Side-chain swaps in a minibinder against a halobacterial DUF5615 protein

The starting design was a helical minibinder of 91 residues, set against a DUF5615 domain-containing protein from Halobacteria. The structures and effects on binding described here are a prediction model's presumably reasonable guesses, and none was measured.

Target sequence: MQILADTNVPDEYVSALRGDGHTVVYSRDITQLGPEASDAAITEYAESEGYAILSTDVSDFSERDATVPILVAPQDMSGGDVRAAVARLAALPFDPAETEPIWLTGL

Starting design: SIIDDLLNAIRKFVKKHGKGNPKLKREFDRVLGNRKLGQKLLDAWRSADTPEDSYYALEAQAKKEGFSPSFTSQLASIILFVEAAIAAANQ

Predicted starting complex, target first:
């Protein structure tokens, strides 16, 4: 899975997802975006390049009709919990254009 | 039983995340208040042999019951978590 991580995503989550073979990139490291890109710009880039968005706060993306998955991982999860939750969601054929952000859970 | 584990997982999910999405909380509370409804959704998921077909079956049943697509995707994630936990316990 290609995953675009918002600025506040802990390094532990990114490392765990990369260890499972996902392509994970911080939005701040994308030349077209940079560290101060708006949520709208992040969403547009993710849609154009086929990235799912990973965030730690649902409010950042809750009002968007995105065509890519928006995954919310609260900062109290372990990297292992995030990795396992993403693996479960990757098996599902949900339509991201019709779903609100999905909370990842390890409980 | 699987339905008991599912309802417990839903309860934990609503406690932790329900305030952040009140519409989704109301939908899950509807299931917590109606075990037969929860069993019907679970039966739909379990009627198929693959996660993809299980999701489509769940989606169809959830739509009949008036649930949103967001509810369907979130519930499917919770069911998969519960199924993984049961499988791990049986190792």
């Amino acid at each position: 899975m290609q995953i675009l991580a918002d600025t506040n995503v802990p390094d532990e989550y990114v490392s765990a997802l990369r260890g499972d073979g996902h392509t994970v990139v911080y939005s701040r490291d994308i030349t077209q975006l940079g560290p101060e890109a708006s949520d709208a710009a992040i969403t547009e880039y993710a849609e154009s390049e086929g990235y799912a968005i990973l965030s730690t706060d649902v409010s950042d993306f809750s009002e968007r009709d995105a065509t890519v998955p928006i995954l919310v991982a609260p900062q109290d999860m372990s990297g292992g919990d995030v990795r396992a939750a993403v693996a479960r969601l990757a098996a599902l054929p949900f339509d991201p254009a019709e779903t609100e952000p999905i909370w990842l859970t390890g409980l | 039983s699987i339905i008991d584990d599912l309802l417990n997982a839903i309860r934990k999910f609503v406690k932790k995340h329900g305030k952040g999405n009140p519409k989704l909380k109301r939908e899950f509370d509807r299931v917590l208040g109606n075990r037969k409804l929860g069993q019907k959704l679970l039966d739909a998921w379990r009627s198929a042999d693959t996660p993809e077909d299980s999701y489509y079956a769940l989606e169809a049943q959830a739509k009949k019951e008036g649930f949103s697509p967001s509810f369907t995707s979130q519930l499917a994630s919770i069911i998969l978590f519960v199924e993984a936990a049961i499988a791990a316990a049986n190792q």

Binder helix 5 ran along the target from E98 and E100, past F94, to R88 and the terminal L107. Helices 3 and 4 covered target L92 and P93, while helix 1 and the following loop gathered around target W103. This design was the first reference, and each candidate was built on the reference of the moment.

Predicted binding strength for the E52Q candidate seemed about level with the reference. In helix 4, the glutamate had rested on target P93, whereas glutamine hydrogen-bonded to the backbone of target A91. The trade was apparently even, and E52 stayed.

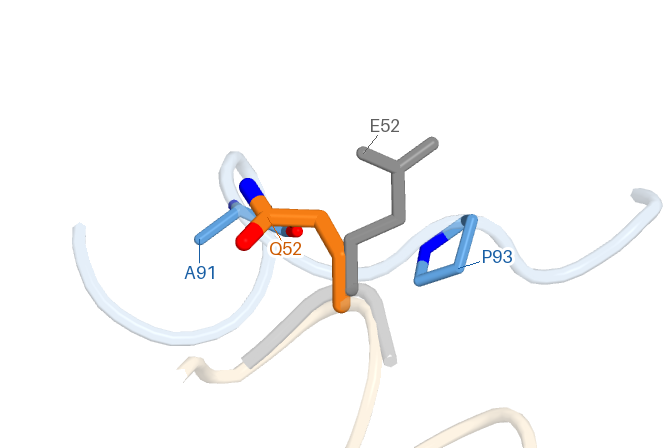
E52Q beside target A91 and P93, with the old side chain gray, the new one orange and target residues blue. These views use one predicted model apiece and draw its polar contacts as dashes; a bond that most other predictions lack is treated as absent in the text.

Against the target, the A76F form was predicted to perform far worse than the reference. The alanine in helix 5 had only grazed target L92. A phenyl ring may not have fitted there, but the candidate had no reliable pose in which to check.

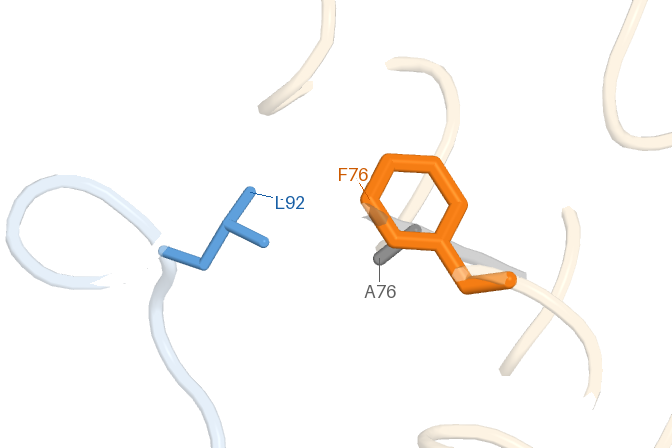
A76F with target L92.

Next came N21H, which left computed binding about the same. Like asparagine, histidine in this binder loop hydrogen-bonded to target E100 and lay against W103. It also reached target V58, to no evident benefit, and was not kept.

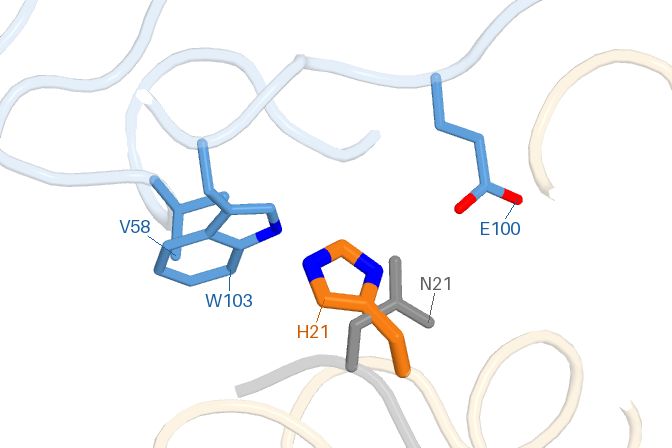
N21H with target V58, E100 and W103.

Following H17F, predicted binding was essentially unaltered. Phenylalanine preserved the helix 1 contact with target W103 and added P74. Elsewhere, binder P51 met target A91, while binder N21 left the tryptophan. One ring seemed able to replace another, and H17 was retained.

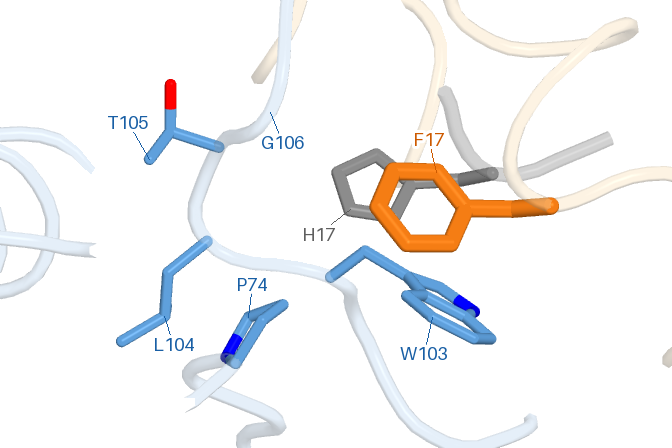
H17F with target P74 and W103 through G106.

With S73L and F81E together, predicted binding strength was far higher, and this candidate became the reference. On helix 5, serine had touched only target F94, but leucine nestled among L89, F94, T99 and I102, a largely hydrophobic pocket. Phenylalanine had leaned on target R88, G106 and L107. Glutamate kept those neighbours, adding a salt bridge to R88 and hydrogen bonds to target T105 and the backbone of G106 and L107. Both swaps made chemical sense, though this comparison could not divide the credit.

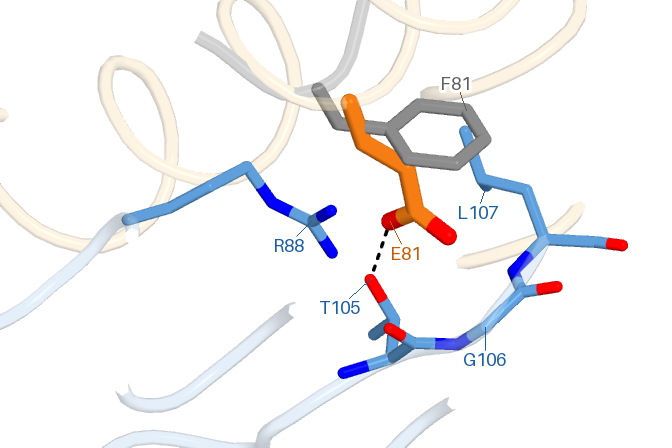
F81E with target R88, T105, G106 and L107.

The form carrying A9L and L73W performed far worse than the reference in the model. Binder position 9 touched target L107 either way. Tryptophan reached target L92 and the backbone of P93, but gave up F94 and T99, and binder E59 came near the like-charged target D95. An oversized ring may have shifted the fit, although neither swap was tried alone.

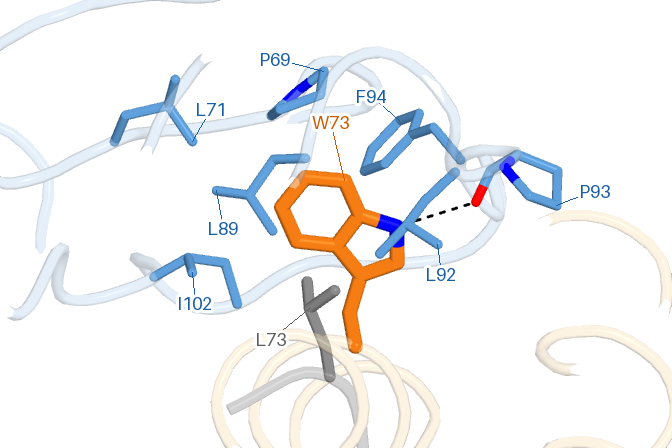
L73W with target residues including L89, L92, P93, F94 and I102.

K16Y and Y55Q were examined together, and they diminished predicted binding. Tyrosine at 16 forfeited the salt bridge to target D76 and found no lasting partner. Binder Y55 had spanned target L92, P93 and F94, whereas glutamine touched only P93. Either loss could have mattered.

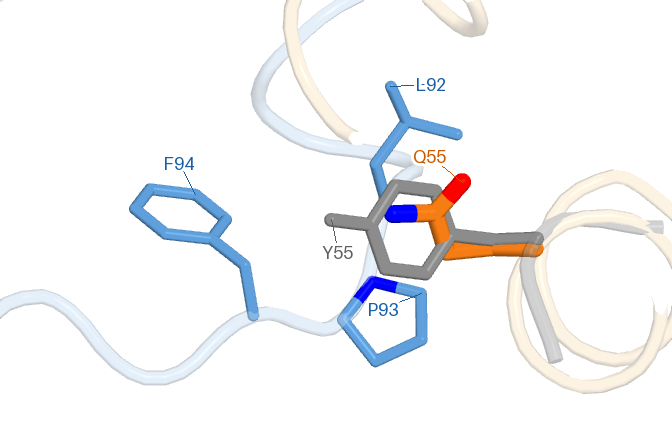
Y55Q with target L92, P93 and F94.

Following N21Y, modelled binding was reduced. Tyrosine still hydrogen-bonded to target E100 but no longer lay against target W103, which also lost its hydrogen bond with binder H17 and its contact with binder L24. The larger ring probably unsettled this cluster.

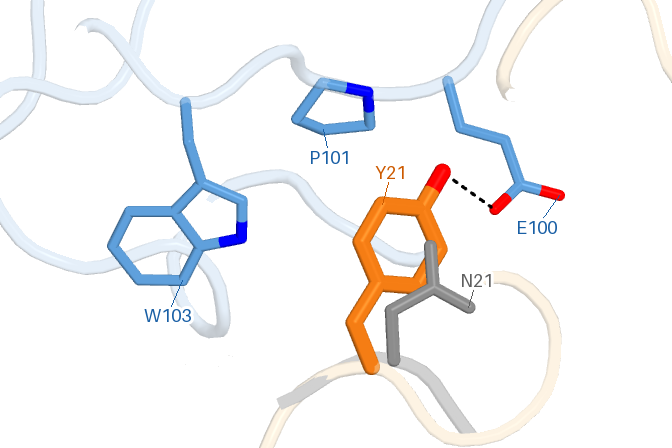
N21Y with target E100, P101 and W103.

Computed binding strength for L73Y seemed far lower than for the reference. Tyrosine retained target L89 and I102 and reached L92, but like tryptophan it lost F94 and T99. Several binder contacts with target W103 went too, suggesting that a bulky ring here disturbed the interface beyond its own pocket.

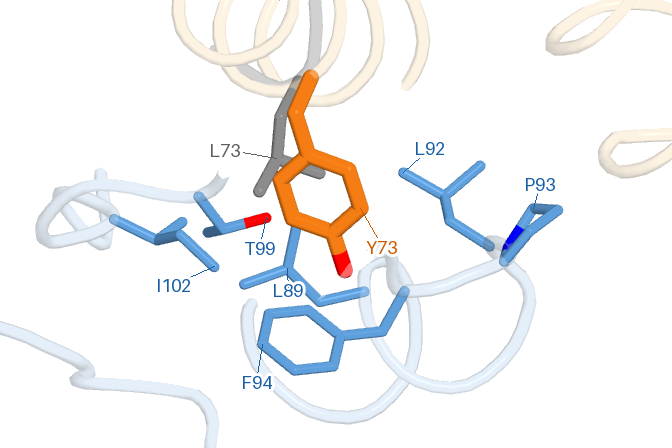
L73Y with target L89, L92, P93, F94, T99 and I102.

The H17N form fared far worse than the reference in the prediction. In this reference, histidine touched target P74 and W103 and hydrogen-bonded to the latter. Asparagine merely touched W103, and binder F13 and E81 both lost hold of target T105. Since phenylalanine had been tolerated earlier, the missing ring may have mattered more than the missing hydrogen bond.

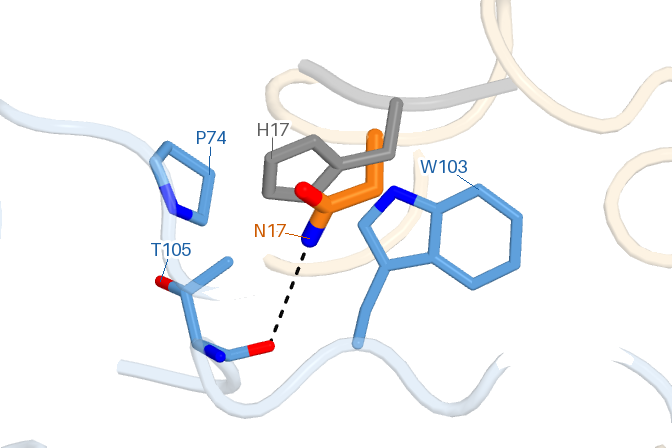
H17N with target P74, W103 and T105.

When Q74W was examined, predicted binding fell sharply. Glutamine in helix 5 had touched target I102 and hydrogen-bonded to the backbone of W103. Tryptophan spread across both and onto target G106 and L107, but without that bond. Binder F13 also lost target W103 and T105, and binder K16 its salt bridge, as though the indole had pushed helix 1 aside.

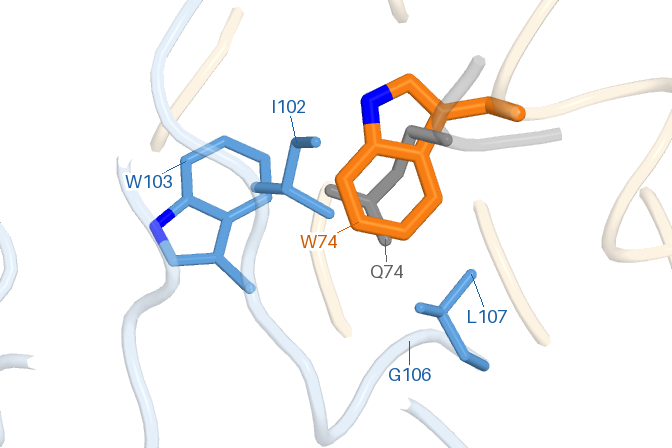
Q74W with target I102, W103, G106 and L107.

After L73D, computed binding was greatly reduced. Aspartate stayed against target F94 and I102 and hydrogen-bonded to T99, but lost L89, while binder W45 and S70 lost contacts of their own. A hydrogen bond presumably could not repay the cost of burying a charge in so greasy a pocket.

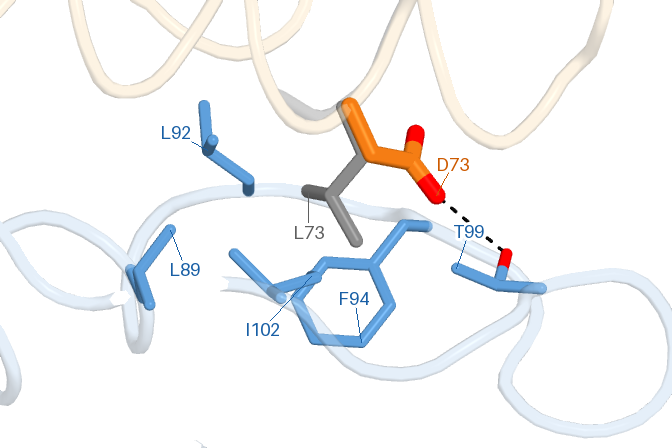
L73D with target L89, L92, F94, T99 and I102.

Predicted binding strength for N21D seemed higher than for the reference, and the swap was carried forward. Aspartate still lay against target W103 and now hydrogen-bonded to it instead of target E100. A carboxylate is a good acceptor for an indole NH, which may explain the gain, even though binder H17 lost its own bond to that tryptophan and binder L24 and E81 also gave up contacts.

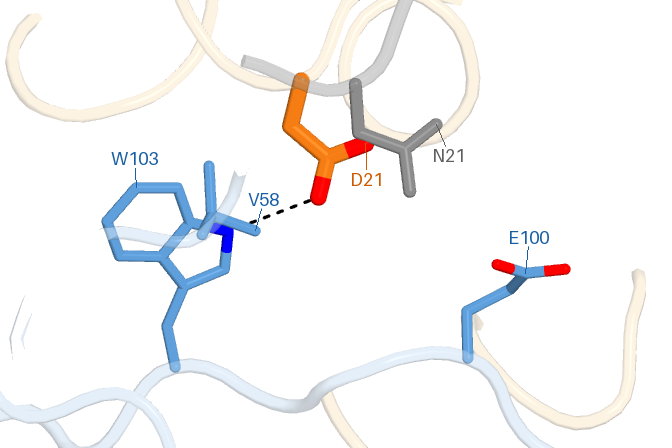
N21D with target V58, E100 and W103.

Against the target, the D21M form was predicted to do worse than this new reference. Methionine maintained contact with target W103 but not the hydrogen bond, which suggested that the polar interaction was worth having.

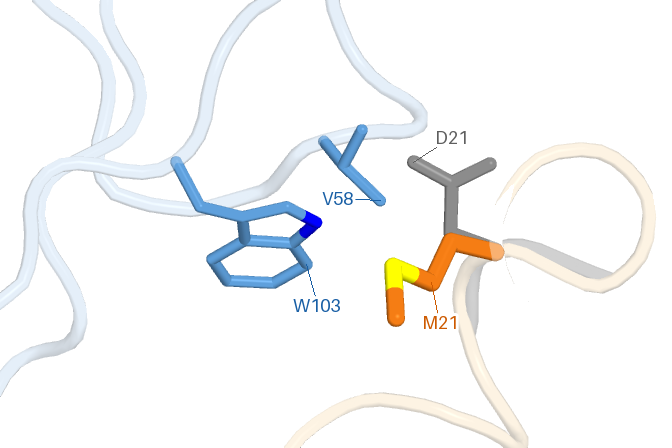
D21M with target V58 and W103.

The next swap, E81D, greatly diminished expected binding. Aspartate preserved the salt bridge to target R88 but lost T105, G106 and L107, probably for want of reach. Binder F13 and K16 lost contacts too, and new hydrogen bonds from binder Q74 and S77 did not compensate. Charge alone was apparently not enough.

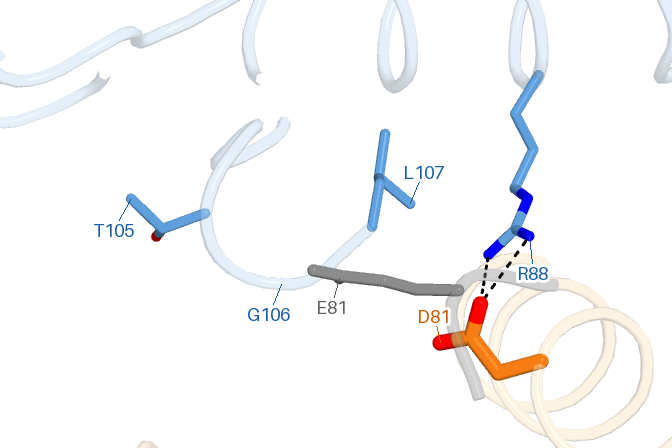
E81D with target R88, T105, G106 and L107.

Following H17L and A76L together, predicted binding was much reduced. Histidine had rested on target W103, and alanine had just brushed target L92. No dependable pose emerged, so the contacts could not explain the result or assign it to either swap.

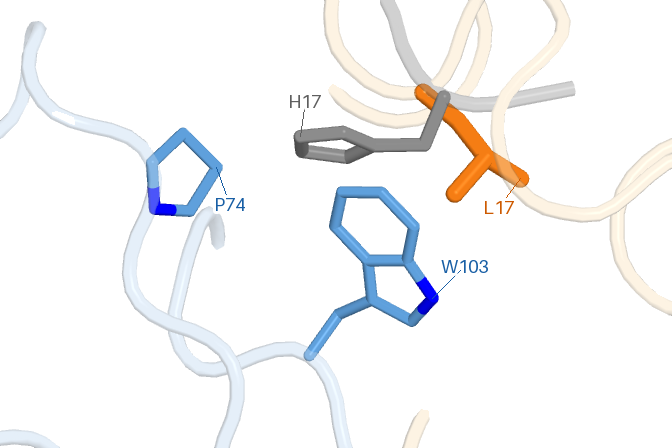
H17L with target P74 and W103.

Modelled binding strength for S77L seemed higher than for the reference, and the swap was kept. The serine in helix 5 had hardly reached target R88, L89, L92 and T105. Leucine settled against the first three, plausibly filling a hydrophobic gap one turn from binder L73. Meanwhile, binder E81 regained its bond to the backbone of target G106, and binder S70 switched from the backbone of target E100 to that of E98.

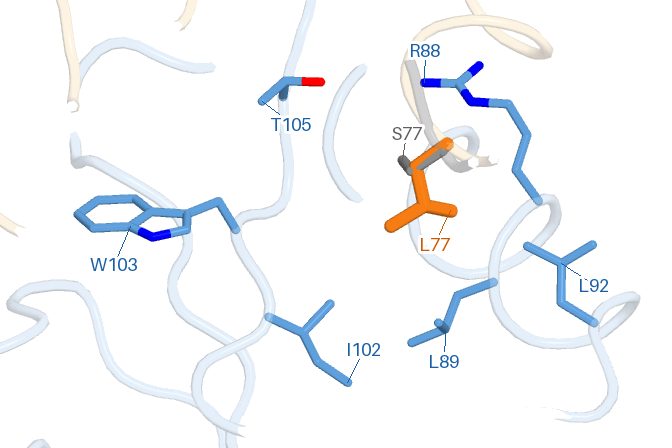
S77L with target R88, L89, L92, I102, W103 and T105.

The best design overall thus carried N21D, S73L, S77L and F81E. It was predicted to bind far better than the start, with a confidently modelled interface.

Final design: SIIDDLLNAIRKFVKKHGKGDPKLKREFDRVLGNRKLGQKLLDAWRSADTPEDSYYALEAQAKKEGFSPSFTLQLALIILEVEAAIAAANQ

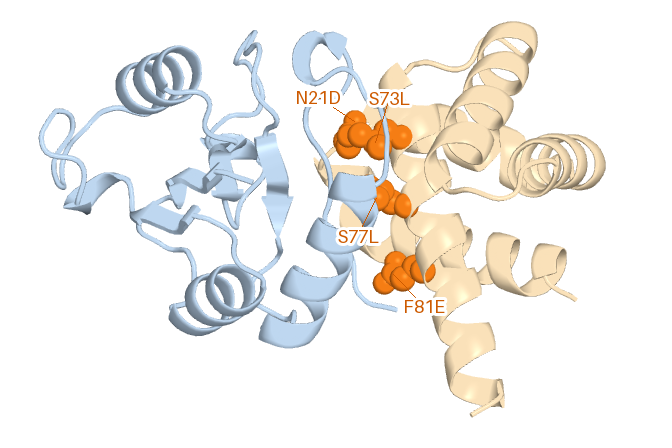
The whole final complex, with the target pale blue, the binder pale orange and side chains that differ from the start as orange spheres.

For this target, the predictions favor a binder whose helix 5 lays leucines at 73, 77 and 80 over the patch formed by target R88, L89, L92, F94 and I102. Beside them, they favor glutamine at 74 to bond to the backbone of target W103, and glutamate at 81, long enough to join target R88 to the terminal loop. Around target W103, the preferred binder residues are F13, a ring at 17 and aspartate at 21. Binder K16 and Y55 seem worth keeping opposite target D76 and the L92 to F94 stretch, though they were only changed together.

The predictions argue against large aromatics or a buried charge at binder position 73, tryptophan at 74, a shorter acid at 81, asparagine at 17, and tyrosine or methionine at 21. Position 76 is probably best left small, even though its neighbour at 77 had room for leucine.